# Redesigning a minibinder for a TerB family tellurite resistance protein

The binder covered a mostly helical surface of a TerB family tellurite resistance protein from a Bacteroidota bacterium, where aromatic and aliphatic side chains lay among charged ones. All structures and binding outcomes here were computed rather than measured.

Target sequence, possibly a single domain of the protein: MEQKDYILREVEKIGVMLQYLLGKMMPAKSVEEKKDISEEINNELFENIGYDIRSLLKIQKKEFNEIFKYNKGFNLENIELLAELLYKISQKKLNNSKEILQKSLELYEFVNKAGKTFSFDREKQIDKIKNEL

Starting binder, 64 residues: DNMTIDELKAAIRELAETPGQEAELKRLARVLHEKLLASPISSSEFVSGRITINVGLGIKRANQ

In silico complex, binder last:
């Protein structure tokens, strides 16, 4: 009973953090704004999930199941939000943008495989990313 | 810092059992994070270090 309440709170906490970061992904006006946003994203990700962008890039897709089972706040919806965040970060064309874009694709594809569900919007995003790589 | 990856893992696990150590746990978790990124280690050691960082940050498995 209370275990489900704890899981729902963790799912909400991660989802709120990711949506907050997504809301900050507006077009940057200067190099200083791009750097400030990137630093905030890395700090928020590390504090909430134990990864920053650098360590996320080192995770191999075959490790996703193991890594996500140790954080119950990562349901498939939150994993897709993380994929969307990485996509938007890659669009800022900073260092490692292609590697970040590839990781976004791997997470979207993981959601497809693990969820065993279809989403027109997710398929369109996957096709878009594949064309941009 | 002068601690090895194994020493950092052990320190984090020990401190996680002690109340009131959140600031030190976060500090050690960041140190371990940087060492894992800088070190030529196996995929399994990287994942093990990531799990230890989650312990230090208080990120818990809800079903255990």
């Amino acid at each position: 009973m209370e275990q489900k309440d704890y899981i729902l709170r963790e799912v909400e906490k991660i989802g709120v953090m990711l949506q907050y970061l997504l809301g900050k992904m507006m077009p940057a006006k200067s190099v200083e704004e791009k750097k400030d946003i990137s630093e905030e994203i890395n700090n928020e990700l590390f504090e909430n999930i134990g990864y920053d962008i650098r360590s996320l890039l080192k995770i191999q897709k075959k490790e996703f199941n193991e890594i996500f089972k140790y954080n119950k706040g990562f349901n498939l919806e939150n994993i897709e939000l993380l994929a969307e965040l990485l996509y938007k970060i890659s669009q800022k064309k900073l260092n490692n943008s292609k590697e970040i874009l590839q990781k976004s694709l791997e997470l979207y594809e993981f959601v497809n495989k693990a969820g065993k569900t279809f989403s027109f919007d997710r398929e369109k995003q996957i096709d878009k990313i594949k064309n941009e790589l | 810092d002068n601690m090895t990856i194994d020493e950092l893992k052990a320190a984090i696990r020990e401190l996680a059992e002690t109340p009131g150590q959140e600031a030190e746990l976060k500090r050690l978790a960041r140190v371990l994070h940087e060492k894992l990124l800088a070190s030529p280690i196996s995929s399994s050691e990287f994942v093990s270090g990531r799990i230890t960082i989650n312990v230090g940050l208080g990120i818990k498995r809800a079903n255990q």

The binder's second helix lay along the target's Phe46, Glu47 and the stretch from Asp52 to Lys58. Its third helix also reached the target's Glu63, Ile67, Tyr70 and Tyr6. Each step made replacements in the baseline, meaning the best binder so far, and was compared with it.

## Step 1: E34N

Versus the baseline, the E34N variant was predicted to be about as good a binder. In the second helix, Glu34 had formed a salt bridge with the target's Arg54 while sitting near the like-charged Asp52. Neutral Asn34 only grazed Arg54, so the lost attraction and the relieved repulsion may have cancelled. The baseline kept Glu34.

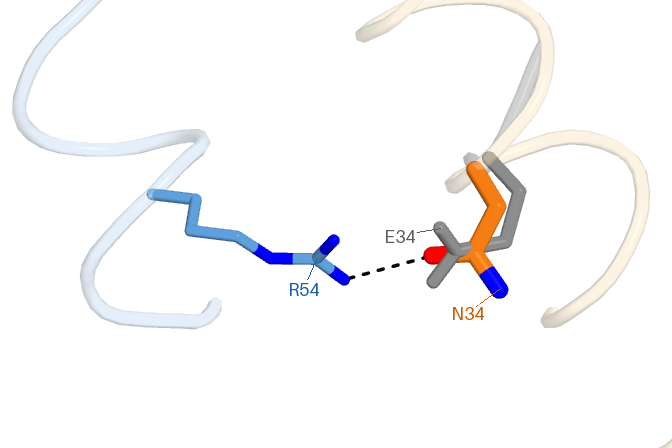
E34N beside the target's Arg54, with the old side chain gray, the new one orange and target residues blue. Dashes in these pictures mark polar contacts in a single prediction; the description keeps to bonds found in a majority of the models.

## Step 2: I53V, K60Q and N63Y

With I53V, K60Q and N63Y in the third helix, the modelled hold on the target was looser. Ile53 had rested on the target's Phe46, but the shorter valine found no steady partner. Position 60 lost its backbone hydrogen bond to the target's Tyr6, and position 63 its packing on Lys72. The binder's Ile51 also left the target's Tyr70. No single replacement could be blamed, and all were dropped.

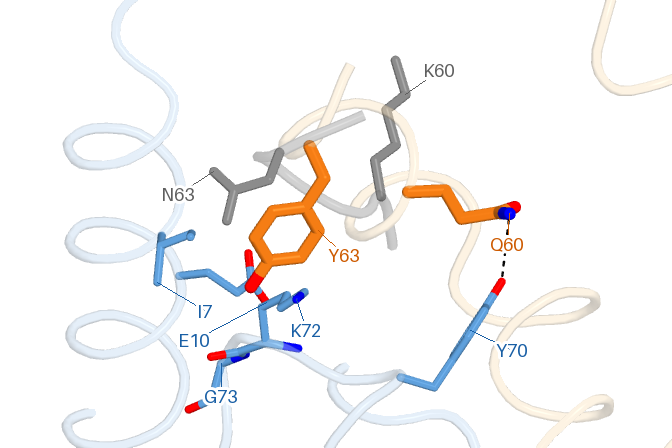
K60Q and N63Y near the target's Glu10, Tyr70 and Lys72, with the old binder laid onto the new pose.

## Step 3: E34Y

Bearing E34Y, the binder was predicted to bind far less strongly, and it had no reliable docked position. Tyrosine removed the salt bridge to the target's Arg54, but so had asparagine, at no apparent cost. The bulky ring may have fitted this charged patch poorly. It was discarded.

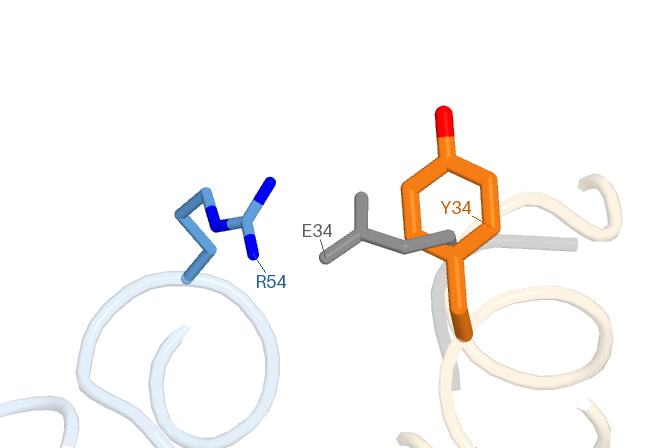
E34Y near the target's Arg54, overlaid on the baseline's pose.

## Step 4: E34Q

With E34Q, computed binding weakened sharply, leaving the binder's placement uncertain. Glutamine kept glutamate's length without its charge, and differed from the tolerated asparagine by just one methylene group. The contacts did not explain the difference, and Glu34 stayed.

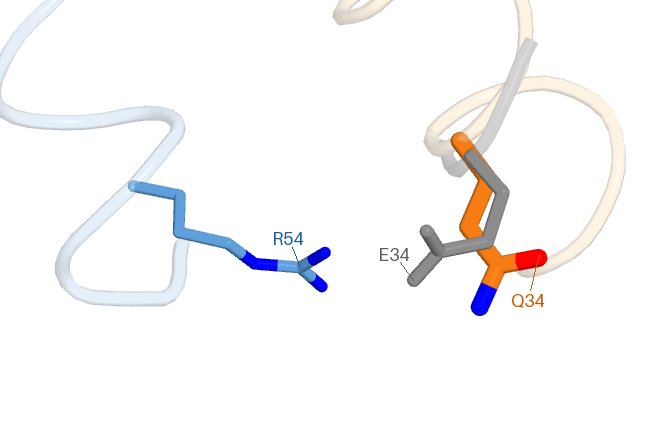
E34Q and the target's Arg54, superimposed on the baseline's pose.

## Step 5: L36K, L57D and R61K

The variant combining L36K, L57D and R61K had a much lower predicted affinity and no dependable pose. Leu36 had no steady target contact, whereas Leu57 had packed on the target's Phe46 and Arg61 on its Tyr70. Turning both leucines into charged residues could have disturbed the binder's fold as well as its interface, though the effects were not separable. None was kept.

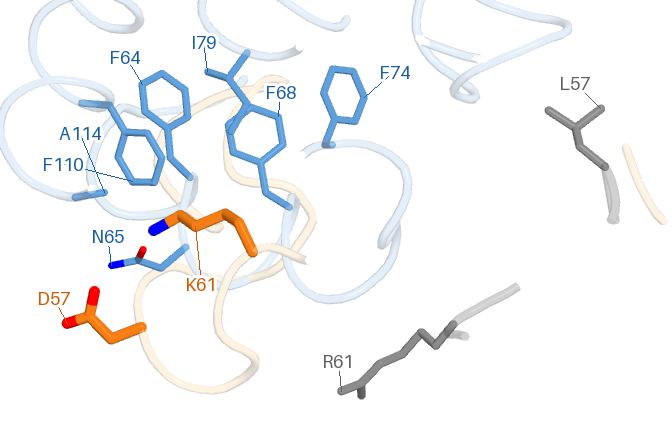
L57D and R61K laid onto the baseline's pose, with target residues including Phe64, Phe68 and Phe74.

## Step 6: S39N, V47I and R61Q

Carrying S39N, V47I and R61Q, the variant was probably a far weaker binder, as it could not be docked convincingly in the model. Ser39 lay in a loop without a steady partner. Val47 had packed against the target's Glu63 and Ile67, where isoleucine may have been cramped, while glutamine removed Arg61's charge beside the target's Tyr70. The cause remained open, and the set was dropped.

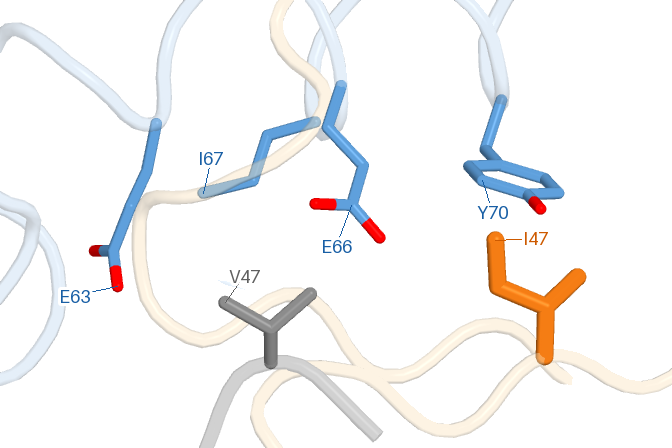
V47I near the target's Glu63, Glu66, Ile67 and Tyr70, overlaid on the baseline's pose.

## Step 7: N54S

Judged against the baseline, the N54S variant's predicted hold was much looser, with no clear binding position. Asn54, in the third helix, had only brushed the target's Ile49 and Gly50. Serine may have been too short to serve there, although such light contact hardly explained so large a loss. Asn54 was retained.

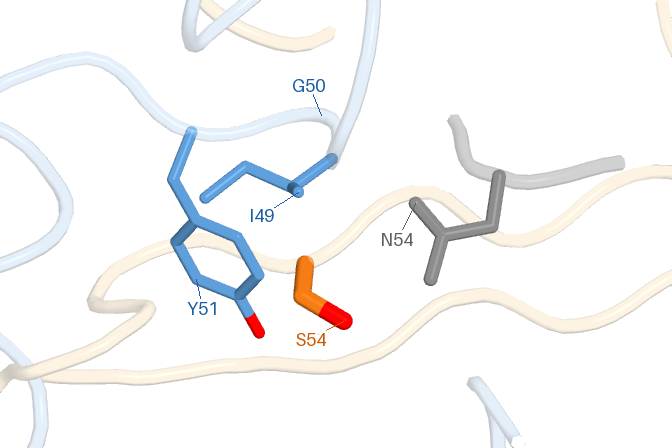
N54S beside the target's Ile49, Gly50 and Tyr51, placed on the baseline's pose.

## Step 8: R30V, L57K and A62G

Bearing R30V, L57K and A62G, the binder was expected to bind far less strongly and lacked a settled pose. Arg30 had packed on the target's Phe46 and paired with Glu47, a salt bridge valine could not make. Lysine put a charge where Leu57 had met the same Phe46, and glycine removed the methyl group resting on the target's Tyr6 and Lys72. Any could have contributed, and all were discarded.

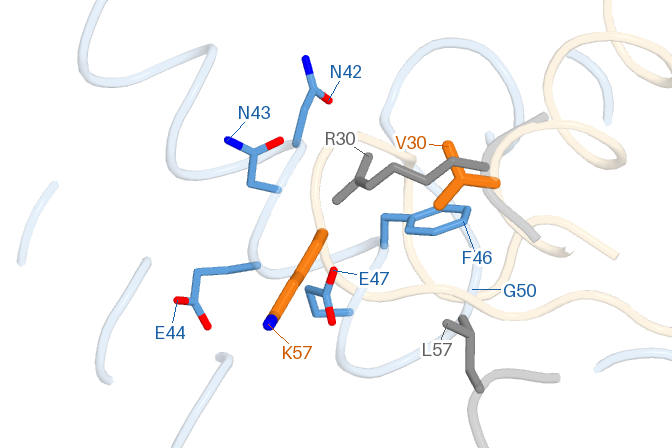
R30V and L57K near the target's Asn43, Phe46 and Glu47, overlaid on the baseline's pose.

## Step 9: L37Q

With L37Q, predicted binding fell steeply, and no trustworthy complex emerged. Leu37, in the second helix, had packed against the target's Arg54, Ser55 and Lys58. Arginine and lysine have long hydrocarbon stems, which probably suited leucine better than a polar amide. Leu37 stayed.

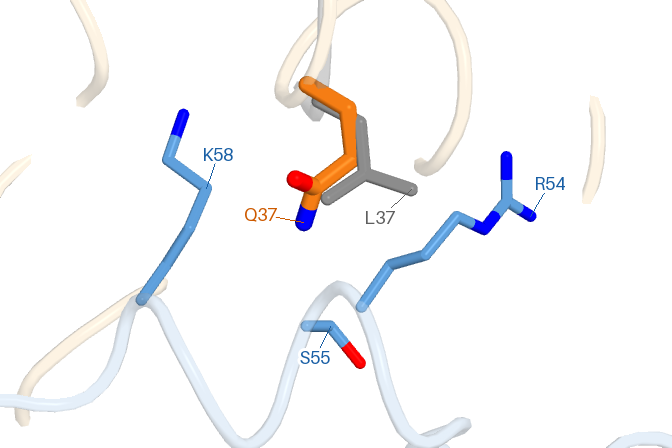
L37Q among the target's Arg54, Ser55 and Lys58, superimposed on the baseline's pose.

## Step 10: R50K

The R50K variant's computed affinity was about the same as the baseline's. Arg50, in the third helix, had packed on the target's Tyr51. Lysine kept that contact, touched the target's Gly50 and hydrogen-bonded to the backbone of Ile49. One long, positive side chain apparently served as well as another, and the baseline stood.

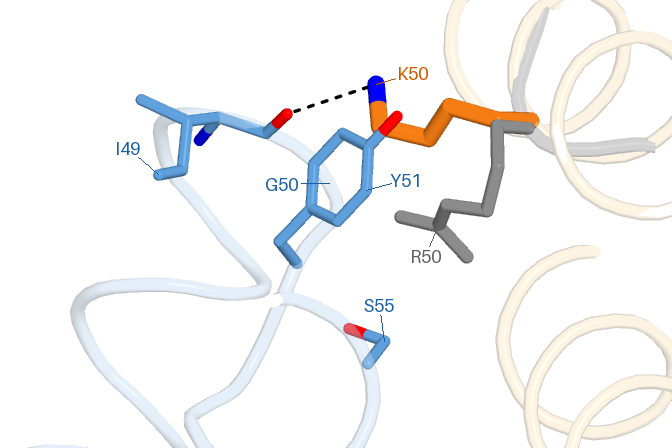
R50K with the target's Ile49, Gly50, Tyr51 and Ser55.

## Step 11: R61E

Versus the baseline, the R61E variant was predicted to be a much weaker binder, with no credible docking. Arg61 had lain against the target's Tyr70, and glutamate both shortened the side chain and reversed its charge. Lysine and glutamine here had also appeared in poor variants, but only this step isolated the position. Arginine's reach or its flat, positive tip may have mattered, and it was kept.

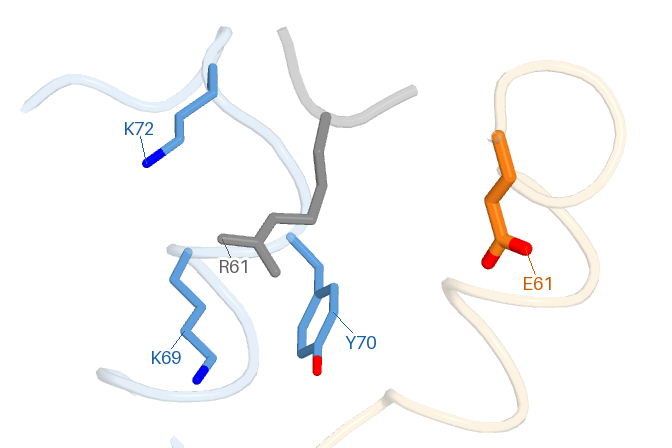
R61E near the target's Lys69, Tyr70 and Lys72, laid onto the baseline's pose.

## Step 12: R30H

The R30H variant's modelled hold was far looser, and its position on the target was unresolved. Histidine, shorter and mostly neutral, was unlikely to reproduce Arg30's combination of packing on the target's Phe46 and pairing with Glu47. The same reasoning fitted valine in step 8. Arg30 remained.

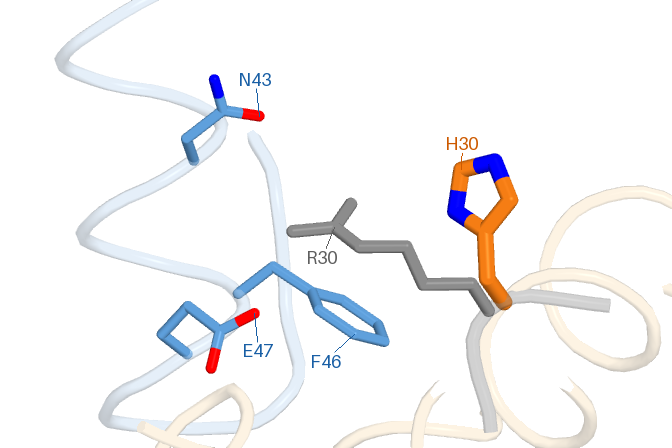
R30H beside the target's Asn43, Phe46 and Glu47, overlaid on the baseline's pose.

## Step 13: G58A

Bearing G58A, the binder was predicted to bind more strongly. Gly58 had no steady target contact, whereas Ala58 made a backbone hydrogen bond to the target's Tyr6. Elsewhere, the binder's His33 gained a hydrogen bond to the target's Arg54, while Arg50 and Ile51 gained packing on the target's Ser55 and Glu66, respectively. Alanine favors helices more than glycine does, so it may have steadied the third helix and reseated the binder. This became the baseline.

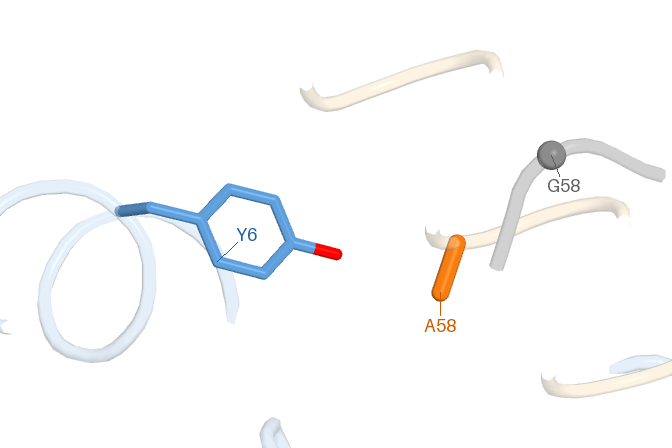
G58A next to the target's Tyr6.

## Step 14: V31I

With V31I, computed binding held roughly steady. Neither valine nor isoleucine at this second-helix position touched the target consistently, so the extra carbon presumably had little to act on. The baseline kept Val31.

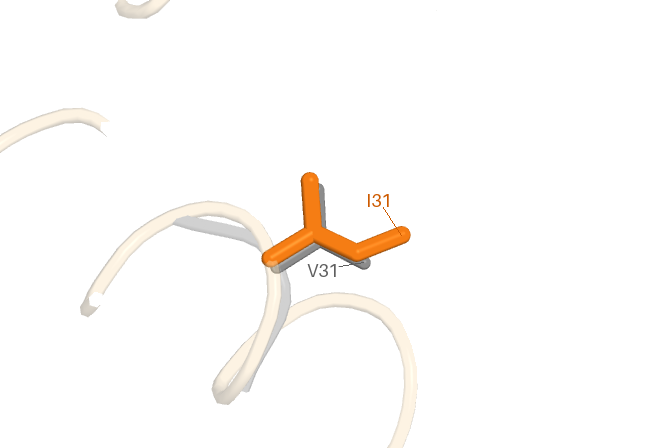
V31I, with no target residue close enough to be drawn.

## Step 15: L37F, R50T and L57F

For L37F, R50T and L57F together, predicted affinity was far lower, and no pose was reliable. Phenylalanine may have crowded Leu37's site against the target's Arg54, Ser55 and Lys58. Threonine probably lacked the reach of Arg50, which now packed on the target's Tyr51 and Ser55 and hydrogen-bonded to the Gly50 backbone. Leu57 had by then only skimmed the target's Phe46 and Gly50. The replacements were dropped with their individual effects unknown.

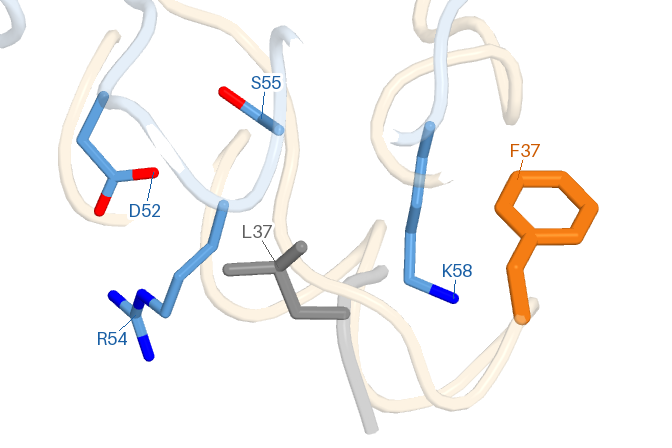
L37F near the target's Asp52, Arg54, Ser55 and Lys58, placed on the baseline's pose.

## Step 16: K26E

The K26E variant was probably a far weaker binder, since the model gave it no secure position. Lys26, in the second helix, had formed a salt bridge with the target's Glu47 at the start, though it only grazed it in this baseline. Glutamate there would have faced a like charge, a plausible source of repulsion. Lys26 stayed.

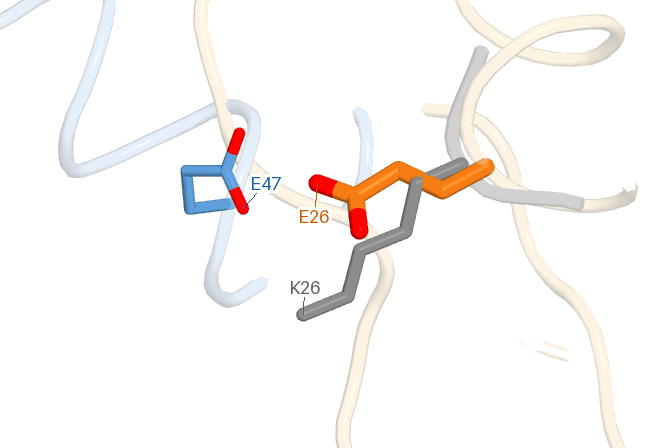
K26E facing the target's Glu47, superimposed on the baseline's pose.

## Step 17: R13I, R50M and A62M

With R13I, R50M and A62M, the predicted hold on the target was much firmer. Position 13, in the first helix, made no steady contact before or after. Met50 kept the packing on the target's Tyr51 and Ser55 without arginine's charge or its hydrogen bond to the Gly50 backbone. Met62 offered the target's Tyr6 a larger nonpolar surface than alanine had.

The binder's His33 traded hydrogen bonds with the target's Asp52 and Arg54 for packing and hydrogen bonding with Ser55, and its Val47 left the target's Ile67. Flexible methionines may have fitted the tyrosines well, but no replacement could be credited alone. All three entered the baseline.

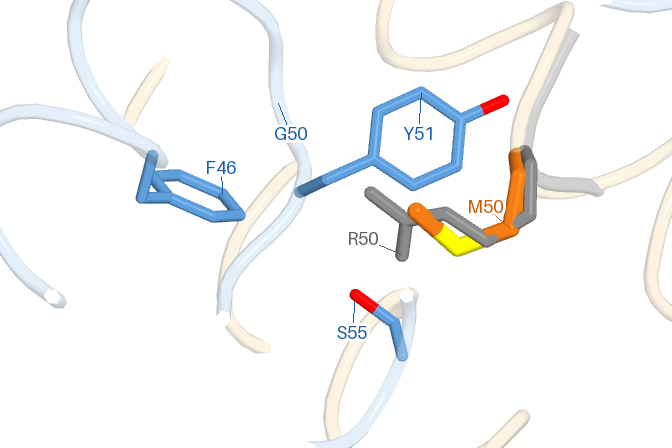
R50M among the target's Phe46, Gly50, Tyr51 and Ser55.

## Step 18: M62F

Bearing M62F, the binder was predicted to bind with about the same strength. Phenylalanine packed on the target's Tyr6 as methionine had, suggesting that the site accepted either large nonpolar side chain. Met62 was retained.

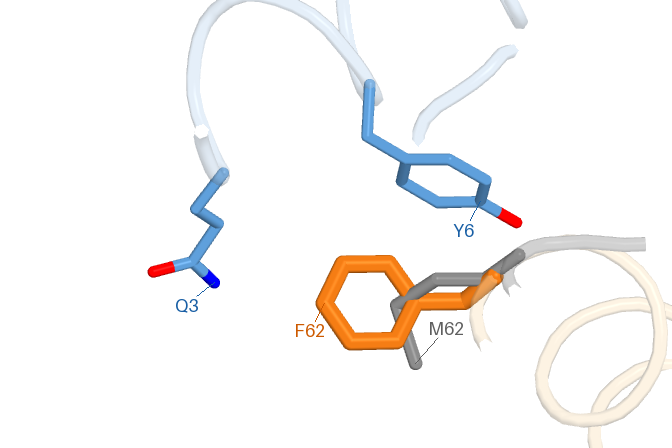
M62F beside the target's Gln3 and Tyr6.

## The resulting design

The best design came from step 17 and carried R13I, R50M, G58A and A62M. It was predicted to bind far better than the starting binder, with a confidently modelled interface.

Final sequence: DNMTIDELKAAIIELAETPGQEAELKRLARVLHEKLLASPISSSEFVSGMITINVGLAIKRMNQ

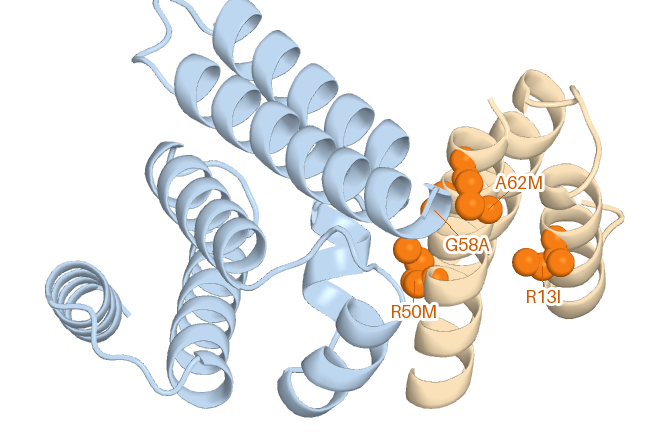
The whole final complex, with the target pale blue, the binder pale orange and the side chains that differ from the start as orange spheres.

## What this target wants from a binder

Along the binder's second helix, the predictions favored positive Lys26 and Arg30 facing the target's Glu47, with Arg30 also covering Phe46. Leu37 suited the target's Arg54 and Ser55, beside the binder's His33, which was never varied. Position 34, opposite the target's Arg54, accepted glutamate or asparagine.

Along the third helix, they favored a long side chain at position 50 against the target's Tyr51, and alanine at 58 and methionine or phenylalanine at 62 near its Tyr6. Asn54 and Arg61 were worth preserving. In the final model, Asn54 hydrogen-bonded to the backbone of the target's Ile49 and packed on Tyr51 and Asn71. Arg61 had moved to pair with the target's Glu10 and bond to the Asn48 backbone, despite the nearby positive Lys13.

The predictions argued against glutamate at binder positions 26 and 61, histidine at 30, glutamine or tyrosine at 34, glutamine at 37 and serine at 54. Overall, they favored keeping the complementary charges while presenting nonpolar side chains to the target's aromatic rings from a well-formed helix.